# An antibody Fv against a Bacillales thioredoxin

The starting design is an antibody Fv that sits across helix and loop residues of a thiol-disulfide isomerase/thioredoxin from Bacillales. All three heavy-chain binding loops (CDRs) meet the target, with support from the light chain. Every structure and binding change described here is a computational prediction, and none has been measured.

Target: MERIQTEAQYNELIQGDGITVIKYDATWCPDCKTLDKFMPDIMAKHPDKKFFALDVEQLEDVSSQNDVRGIPSLLVYKDGKKIAHLHSKFAKTPGEVSEYLQTLESKQ

Starting design: VH: EVQLVQSGAEVKKPGSSVKVSCKASGGTSSLKDISWVRQAPGQGLEWMGGINVKSGRANYAQKFQGRVTITADESTSTAYMELSSLRSEDTAVYYCARDHFAIYYMSIWGQGTLVTVSS VL: NFMLTQPHSVSESPGKTVTISCTRSSGGFDYGADYWYQQRPGSAPTTVIYRNTVRASGVPDRFSGSIDSSSNSASLTISGLKTEDEADYYCQSVDYDDDYVVFGGGTKLTVL

Residues are numbered sequentially along each chain. Binder residues are marked heavy or light, and the others belong to the target.

CDR-H3 lies against target Trp28, Val56, Glu57, Glu60 and the loop from Val68 to Gly70. CDR-H1 and CDR-H2 meet Asp61, Ser64, Gln65 and Asp67, while light-chain contacts include Trp28 and Lys89. Each round makes one swap in the running best, initially this design, and is judged against it.

## The middle of CDR-H3

Round 1. Heavy His100 rests against target Glu57 and Glu60. Heavy His100Ala would impair recognition of the target: true?

Prediction: True, recognition is expected to suffer, and the swap is dropped. The variant has no reliable pose, but alanine probably cannot fill the space the ring occupies beside the glutamates.

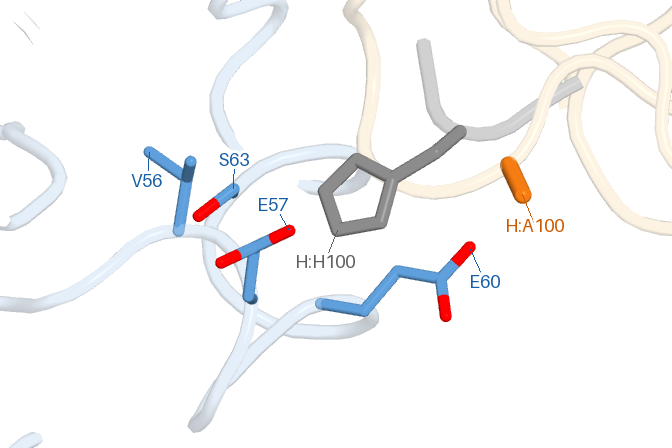
Heavy His100Ala, with the old side chain gray, the new one orange, and target Val56, Glu57, Glu60 and Ser63 blue. The close-ups each come from a single predicted structure, whose polar contacts are dashed; the discussion ignores those that don't recur across predictions.

Round 2. Heavy Ile103 leans on target Trp28 and Glu57. May I ask whether heavy Ile103His is bad news for binding?

Prediction: Yes, very bad news for modelled binding, so isoleucine stays. The new contacts are uncertain. A flat, polar ring may fit against Trp28 less well than a branched hydrocarbon.

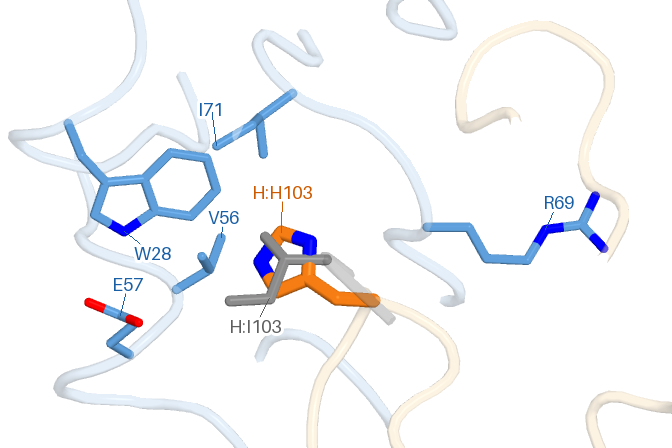
Heavy Ile103His beside target Trp28, Glu57 and Ile71.

Round 3. Heavy Ala102 touches target Val56, and its backbone hydrogen-bonds to that of Gly70. Does heavy Ala102Pro improve binding?

Prediction: No, it is computed to be roughly neutral, and alanine stays. Proline, which has no backbone NH, loses the Gly70 bond but nestles against Val56, Val68 and Arg69. Heavy Asp99, Phe101 and Tyr104 lose interactions with Arg69, while hydrogen bonds form from heavy His100 to Glu60 and light Asp97 to Ser88. The gains and losses plausibly cancel.

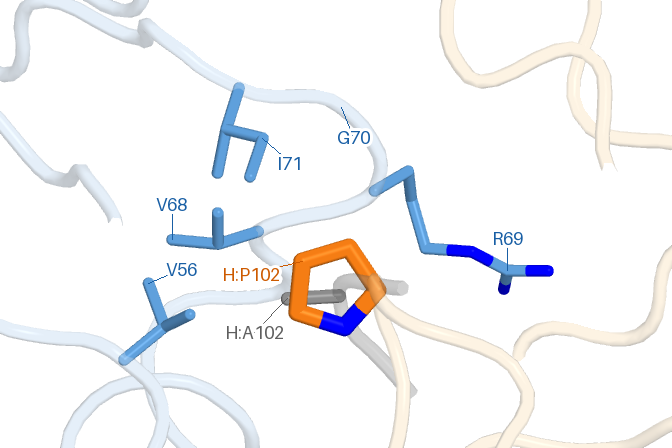
Heavy Ala102Pro among target Val56, Val68, Arg69 and Gly70.

Round 4. Does heavy Ala102Trp, which replaces the methyl against target Val56 with a double ring, reduce affinity?

Prediction: Yes, predicted affinity falls sharply, and the swap is discarded. No dependable structure emerges, but tryptophan is probably too large for a spot where the backbones approach so closely.

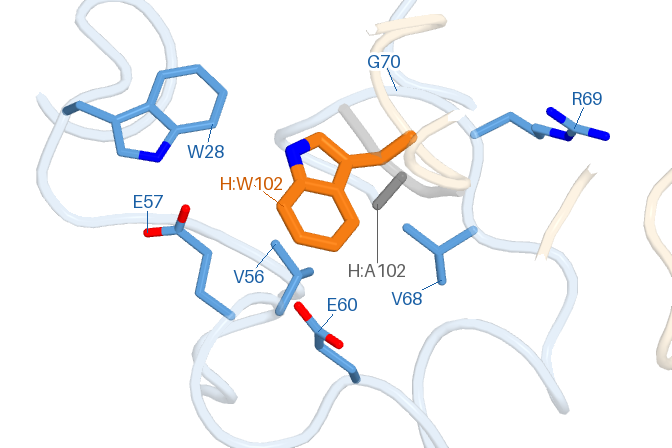
Heavy Ala102Trp with target Trp28, Val56, Val68 and Gly70.

Round 5. Heavy Phe101 lies against target Val68, and its backbone hydrogen-bonds to Arg69. Heavy Phe101Glu would impair recognition: true?

Prediction: True, modelled recognition weakens, so phenylalanine remains. Where the glutamate settles is unclear. It likely gives up nonpolar contact and brings a negative charge near target Asp67.

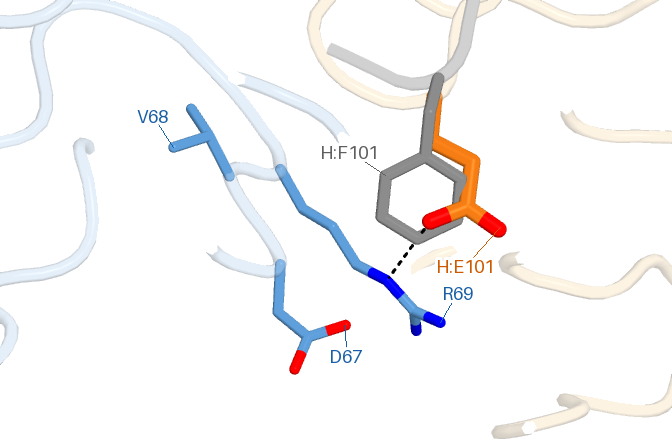
Heavy Phe101Glu next to target Asp67, Val68 and Arg69.

Round 6. May I ask whether heavy Ala102Arg, replacing the alanine that meets target Val56 and Gly70, is bad news for binding?

Prediction: Yes, binding is predicted to be far weaker, and alanine is kept. The pose is unresolved. Although acidic target residues lie nearby, a long, charged side chain probably lacks room here.

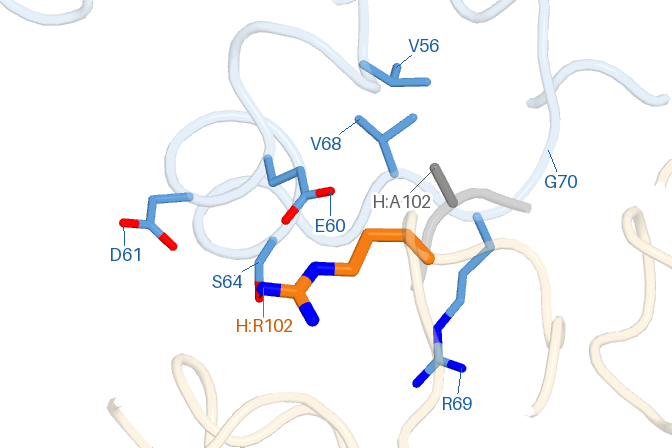
Heavy Ala102Arg with target Val56, Glu60, Asp61 and Gly70.

Round 7. Does heavy Ala102Gly, which removes the methyl touching target Val56, improve binding?

Prediction: No, it makes computed binding much worse and is set aside. With no trustworthy pose, the reason is an inference: glycine may leave a gap and loosen the backbone that bonds to Gly70. Smallness alone seems insufficient.

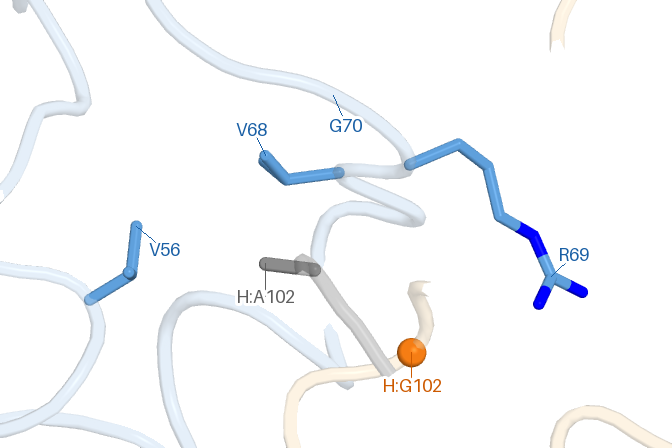
Heavy Ala102Gly near target Val56, Val68, Arg69 and Gly70.

Round 8. Does heavy Ile103Asn, which replaces the isoleucine against target Trp28 and Glu57, reduce affinity?

Prediction: Yes, expected affinity drops, though less than with histidine, and isoleucine stays. Asparagine cannot be placed with confidence. Both polar replacements fare poorly, suggesting that this patch prefers a hydrophobic partner.

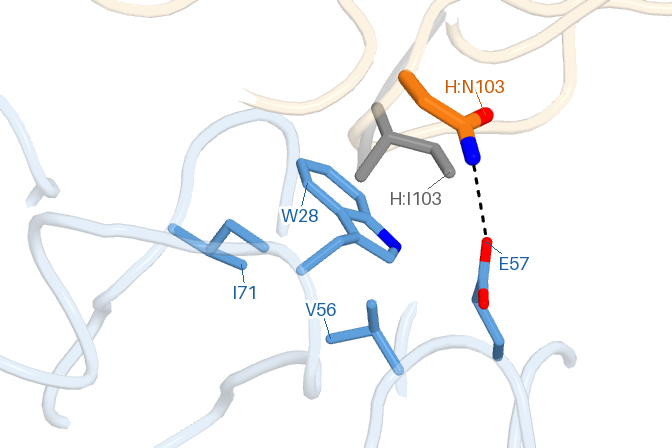
Heavy Ile103Asn beside target Trp28, Val56, Glu57 and Ile71.

Round 9. Heavy Ala102Ile puts a branched side chain where alanine meets target Val56 and Gly70. It would impair recognition: true?

Prediction: True, the predicted loss is large, and the running best is unchanged. The contacts are uncertain, but even hydrophobic bulk appears to crowd this site. Proline may escape that problem because its ring folds back onto the backbone.

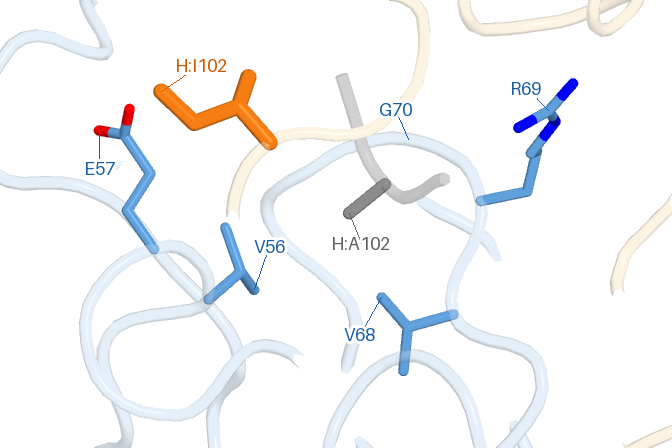
Heavy Ala102Ile laid onto the earlier design's pose, with target Val56, Val68, Arg69 and Gly70.

Round 10. Heavy His100Gly removes the side chain lying against target Glu57 and Glu60. Is that bad news for binding, if I may ask?

Prediction: Yes, modelled binding is weaker, so histidine is retained. No clear pose is available. As with alanine, losing the ring's contacts is the likely cost.

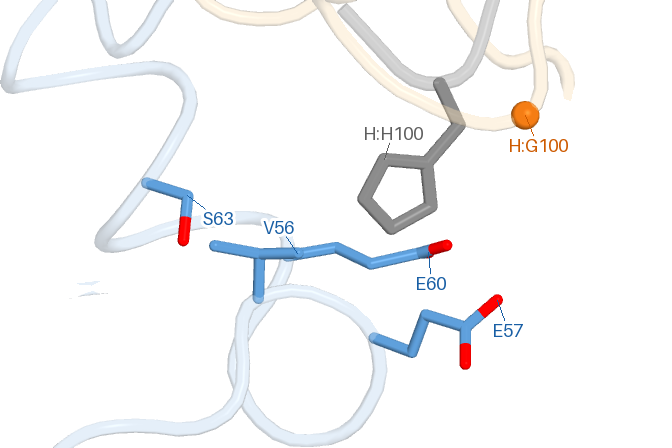
Heavy His100Gly with target Val56, Glu57, Glu60 and Ser63.

## Acidic side chains in CDR-H1 and CDR-H3

Round 11. Heavy Asp33, in CDR-H1, hydrogen-bonds to target Ser64. Does heavy Asp33Asn improve binding?

Prediction: No, predicted binding is about the same, and aspartate stays. Asparagine only grazes Glu60 and Ser64, and the salt bridges from heavy Lys32 to Asp61 and heavy Asp99 to Arg69 disappear. New contacts from light Asp97 to Ser88 and light Asp99 to Arg69 may compensate.

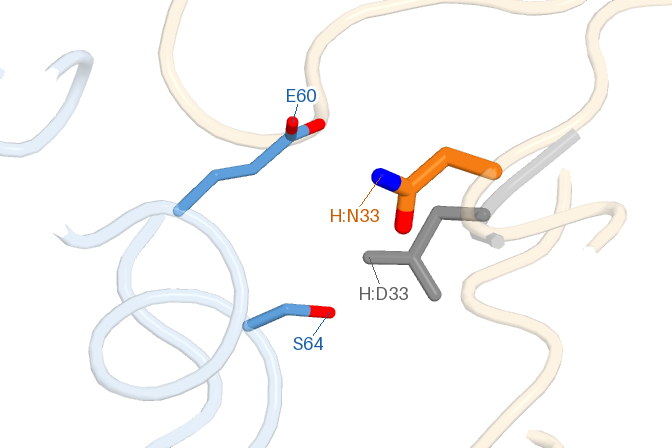
Heavy Asp33Asn near target Glu60 and Ser64.

Round 12. Heavy Asp99, in CDR-H3, forms a salt bridge with target Arg69. Does heavy Asp99Glu reduce affinity?

Prediction: No, it raises predicted affinity greatly, and this variant becomes the running best. Glutamate keeps the salt bridge, while hydrogen bonds appear from heavy Ser55 to Asp67, the light Tyr96 backbone to Ser88, and light Asp99 to His87. The bridge alone does not explain the gain. The extra methylene may let the charges pair at a spacing that allows other loops to settle onto the target.

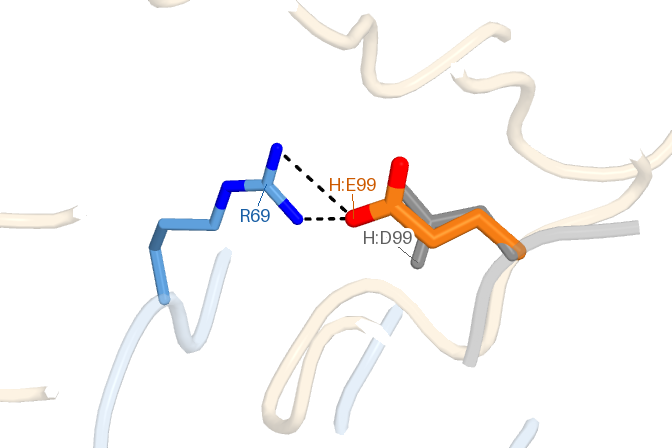
Heavy Asp99Glu beside target Arg69.

## Rings in CDR-H3

Round 13. In the running best, heavy Phe101 touches target Asp67, Val68 and Arg69, with its backbone bonded to Arg69. Heavy Phe101Pro would impair recognition: true?

Prediction: True, computed recognition is severely impaired, and the swap is rejected. Proline touches Ser64 instead, and heavy Ser55 loses its hydrogen bond to Asp67. Removing the aromatic ring while also constraining the backbone probably disrupts the fit along this target loop.

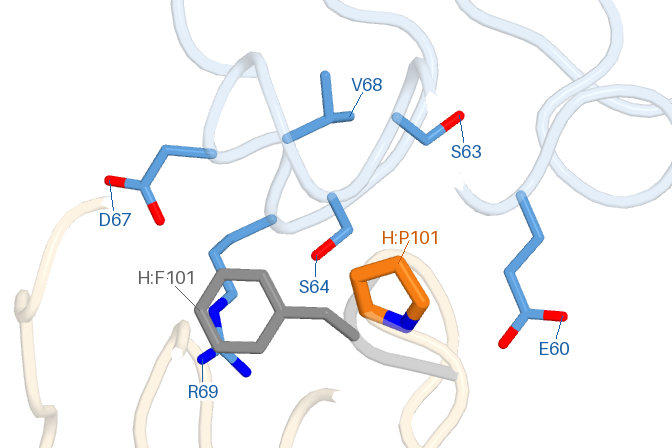
Heavy Phe101Pro with target Ser64, Asp67, Val68 and Arg69.

Round 14. Heavy His100 now contacts target Val56, Glu57 and Glu60, and hydrogen-bonds to the Val56 backbone. May I ask whether heavy His100Arg is bad news for binding?

Prediction: Yes, binding is expected to weaken, so histidine stays. Arginine forms a salt bridge with Glu60 but lets go of Val56 and Glu57. Neighbouring heavy Phe101 shifts toward Glu57, losing Asp67, Val68 and its backbone bond to Arg69. The new charge pair apparently cannot repay that disturbance.

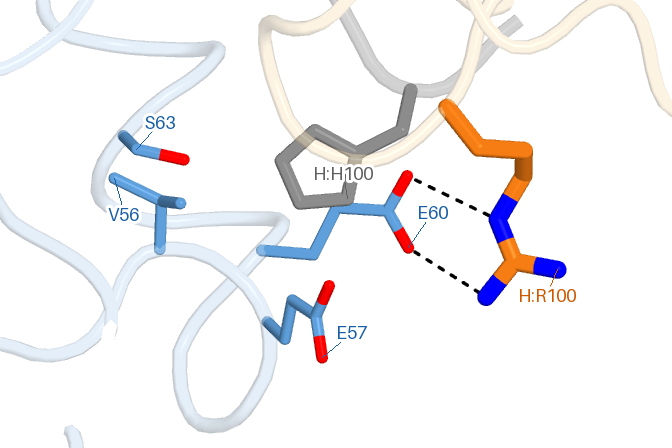
Heavy His100Arg among target Val56, Glu57, Glu60 and Ser63.

## CDR-H2

Round 15. Heavy Asn52 hydrogen-bonds to target Asp67 and the backbone of Ser64. Does heavy Asn52Phe improve binding?

Prediction: Yes, modelled binding improves, and the swap joins the running best. The ring spreads over Ser64, Asp67, Val68 and Arg69. Heavy Lys54 gains a salt bridge to Asp61, and its backbone bonds to Ser64. Meanwhile, heavy Asn59 loses a hydrogen bond to Arg69, and heavy Phe101 parts from Asp67 and Val68. The broad ring seems to take over that surface, which, with the new lysine contacts, may outweigh the lost bonds.

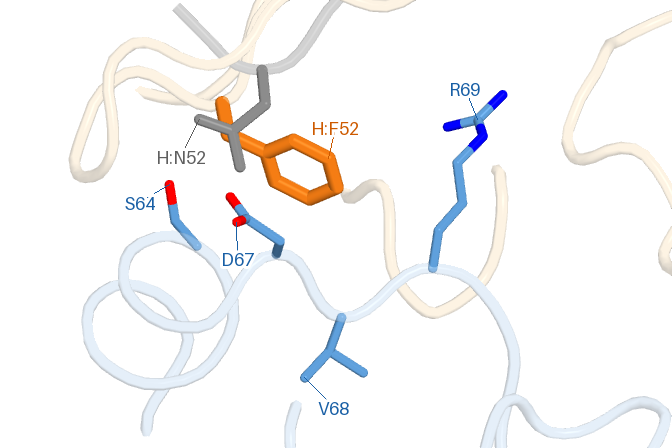
Heavy Asn52Phe with target Ser64, Asp67, Val68 and Arg69.

## The whole interface

The best design overall carries heavy Asp99Glu and heavy Asn52Phe. It is predicted to bind far better than the start, and its interface is modelled with confidence.

Final design: VH: EVQLVQSGAEVKKPGSSVKVSCKASGGTSSLKDISWVRQAPGQGLEWMGGIFVKSGRANYAQKFQGRVTITADESTSTAYMELSSLRSEDTAVYYCAREHFAIYYMSIWGQGTLVTVSS VL: NFMLTQPHSVSESPGKTVTISCTRSSGGFDYGADYWYQQRPGSAPTTVIYRNTVRASGVPDRFSGSIDSSSNSASLTISGLKTEDEADYYCQSVDYDDDYVVFGGGTKLTVL

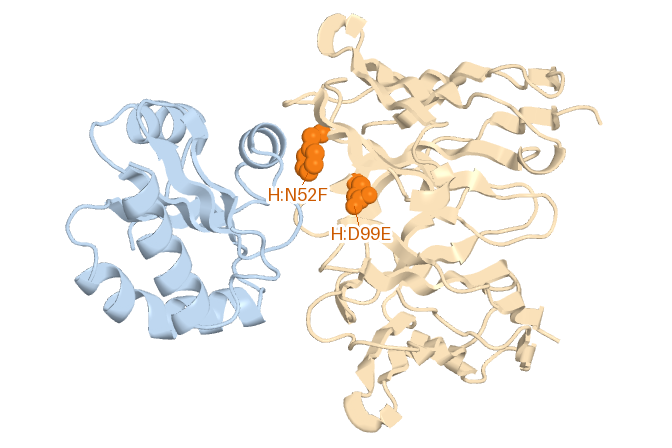
The final complex, with the target pale blue, the binder pale orange, and the side chains changed by heavy Asn52Phe and Asp99Glu as orange spheres.

What does this target want from a binder?

The predictions favor a close fit around target Arg69 and its loop, with glutamate at heavy 99 to pair with the charge and phenylalanine at heavy 52 to cover the adjoining surface. In the middle of CDR-H3, they favor histidine at heavy 100 against Val56 and Glu60, phenylalanine at heavy 101 against Arg69, and hydrophobic isoleucine at heavy 103 against Trp28. Heavy 102 calls for a compact residue: alanine allows backbone bonding to Gly70, and proline is tolerated. Heavy 33 accepts aspartate or asparagine.

They disfavor glycine or bulk at heavy 102, polar side chains at heavy 103, glutamate or proline at heavy 101, and tiny residues or arginine at heavy 100. Even a new salt bridge can accompany weaker predicted binding when neighbouring contacts are lost.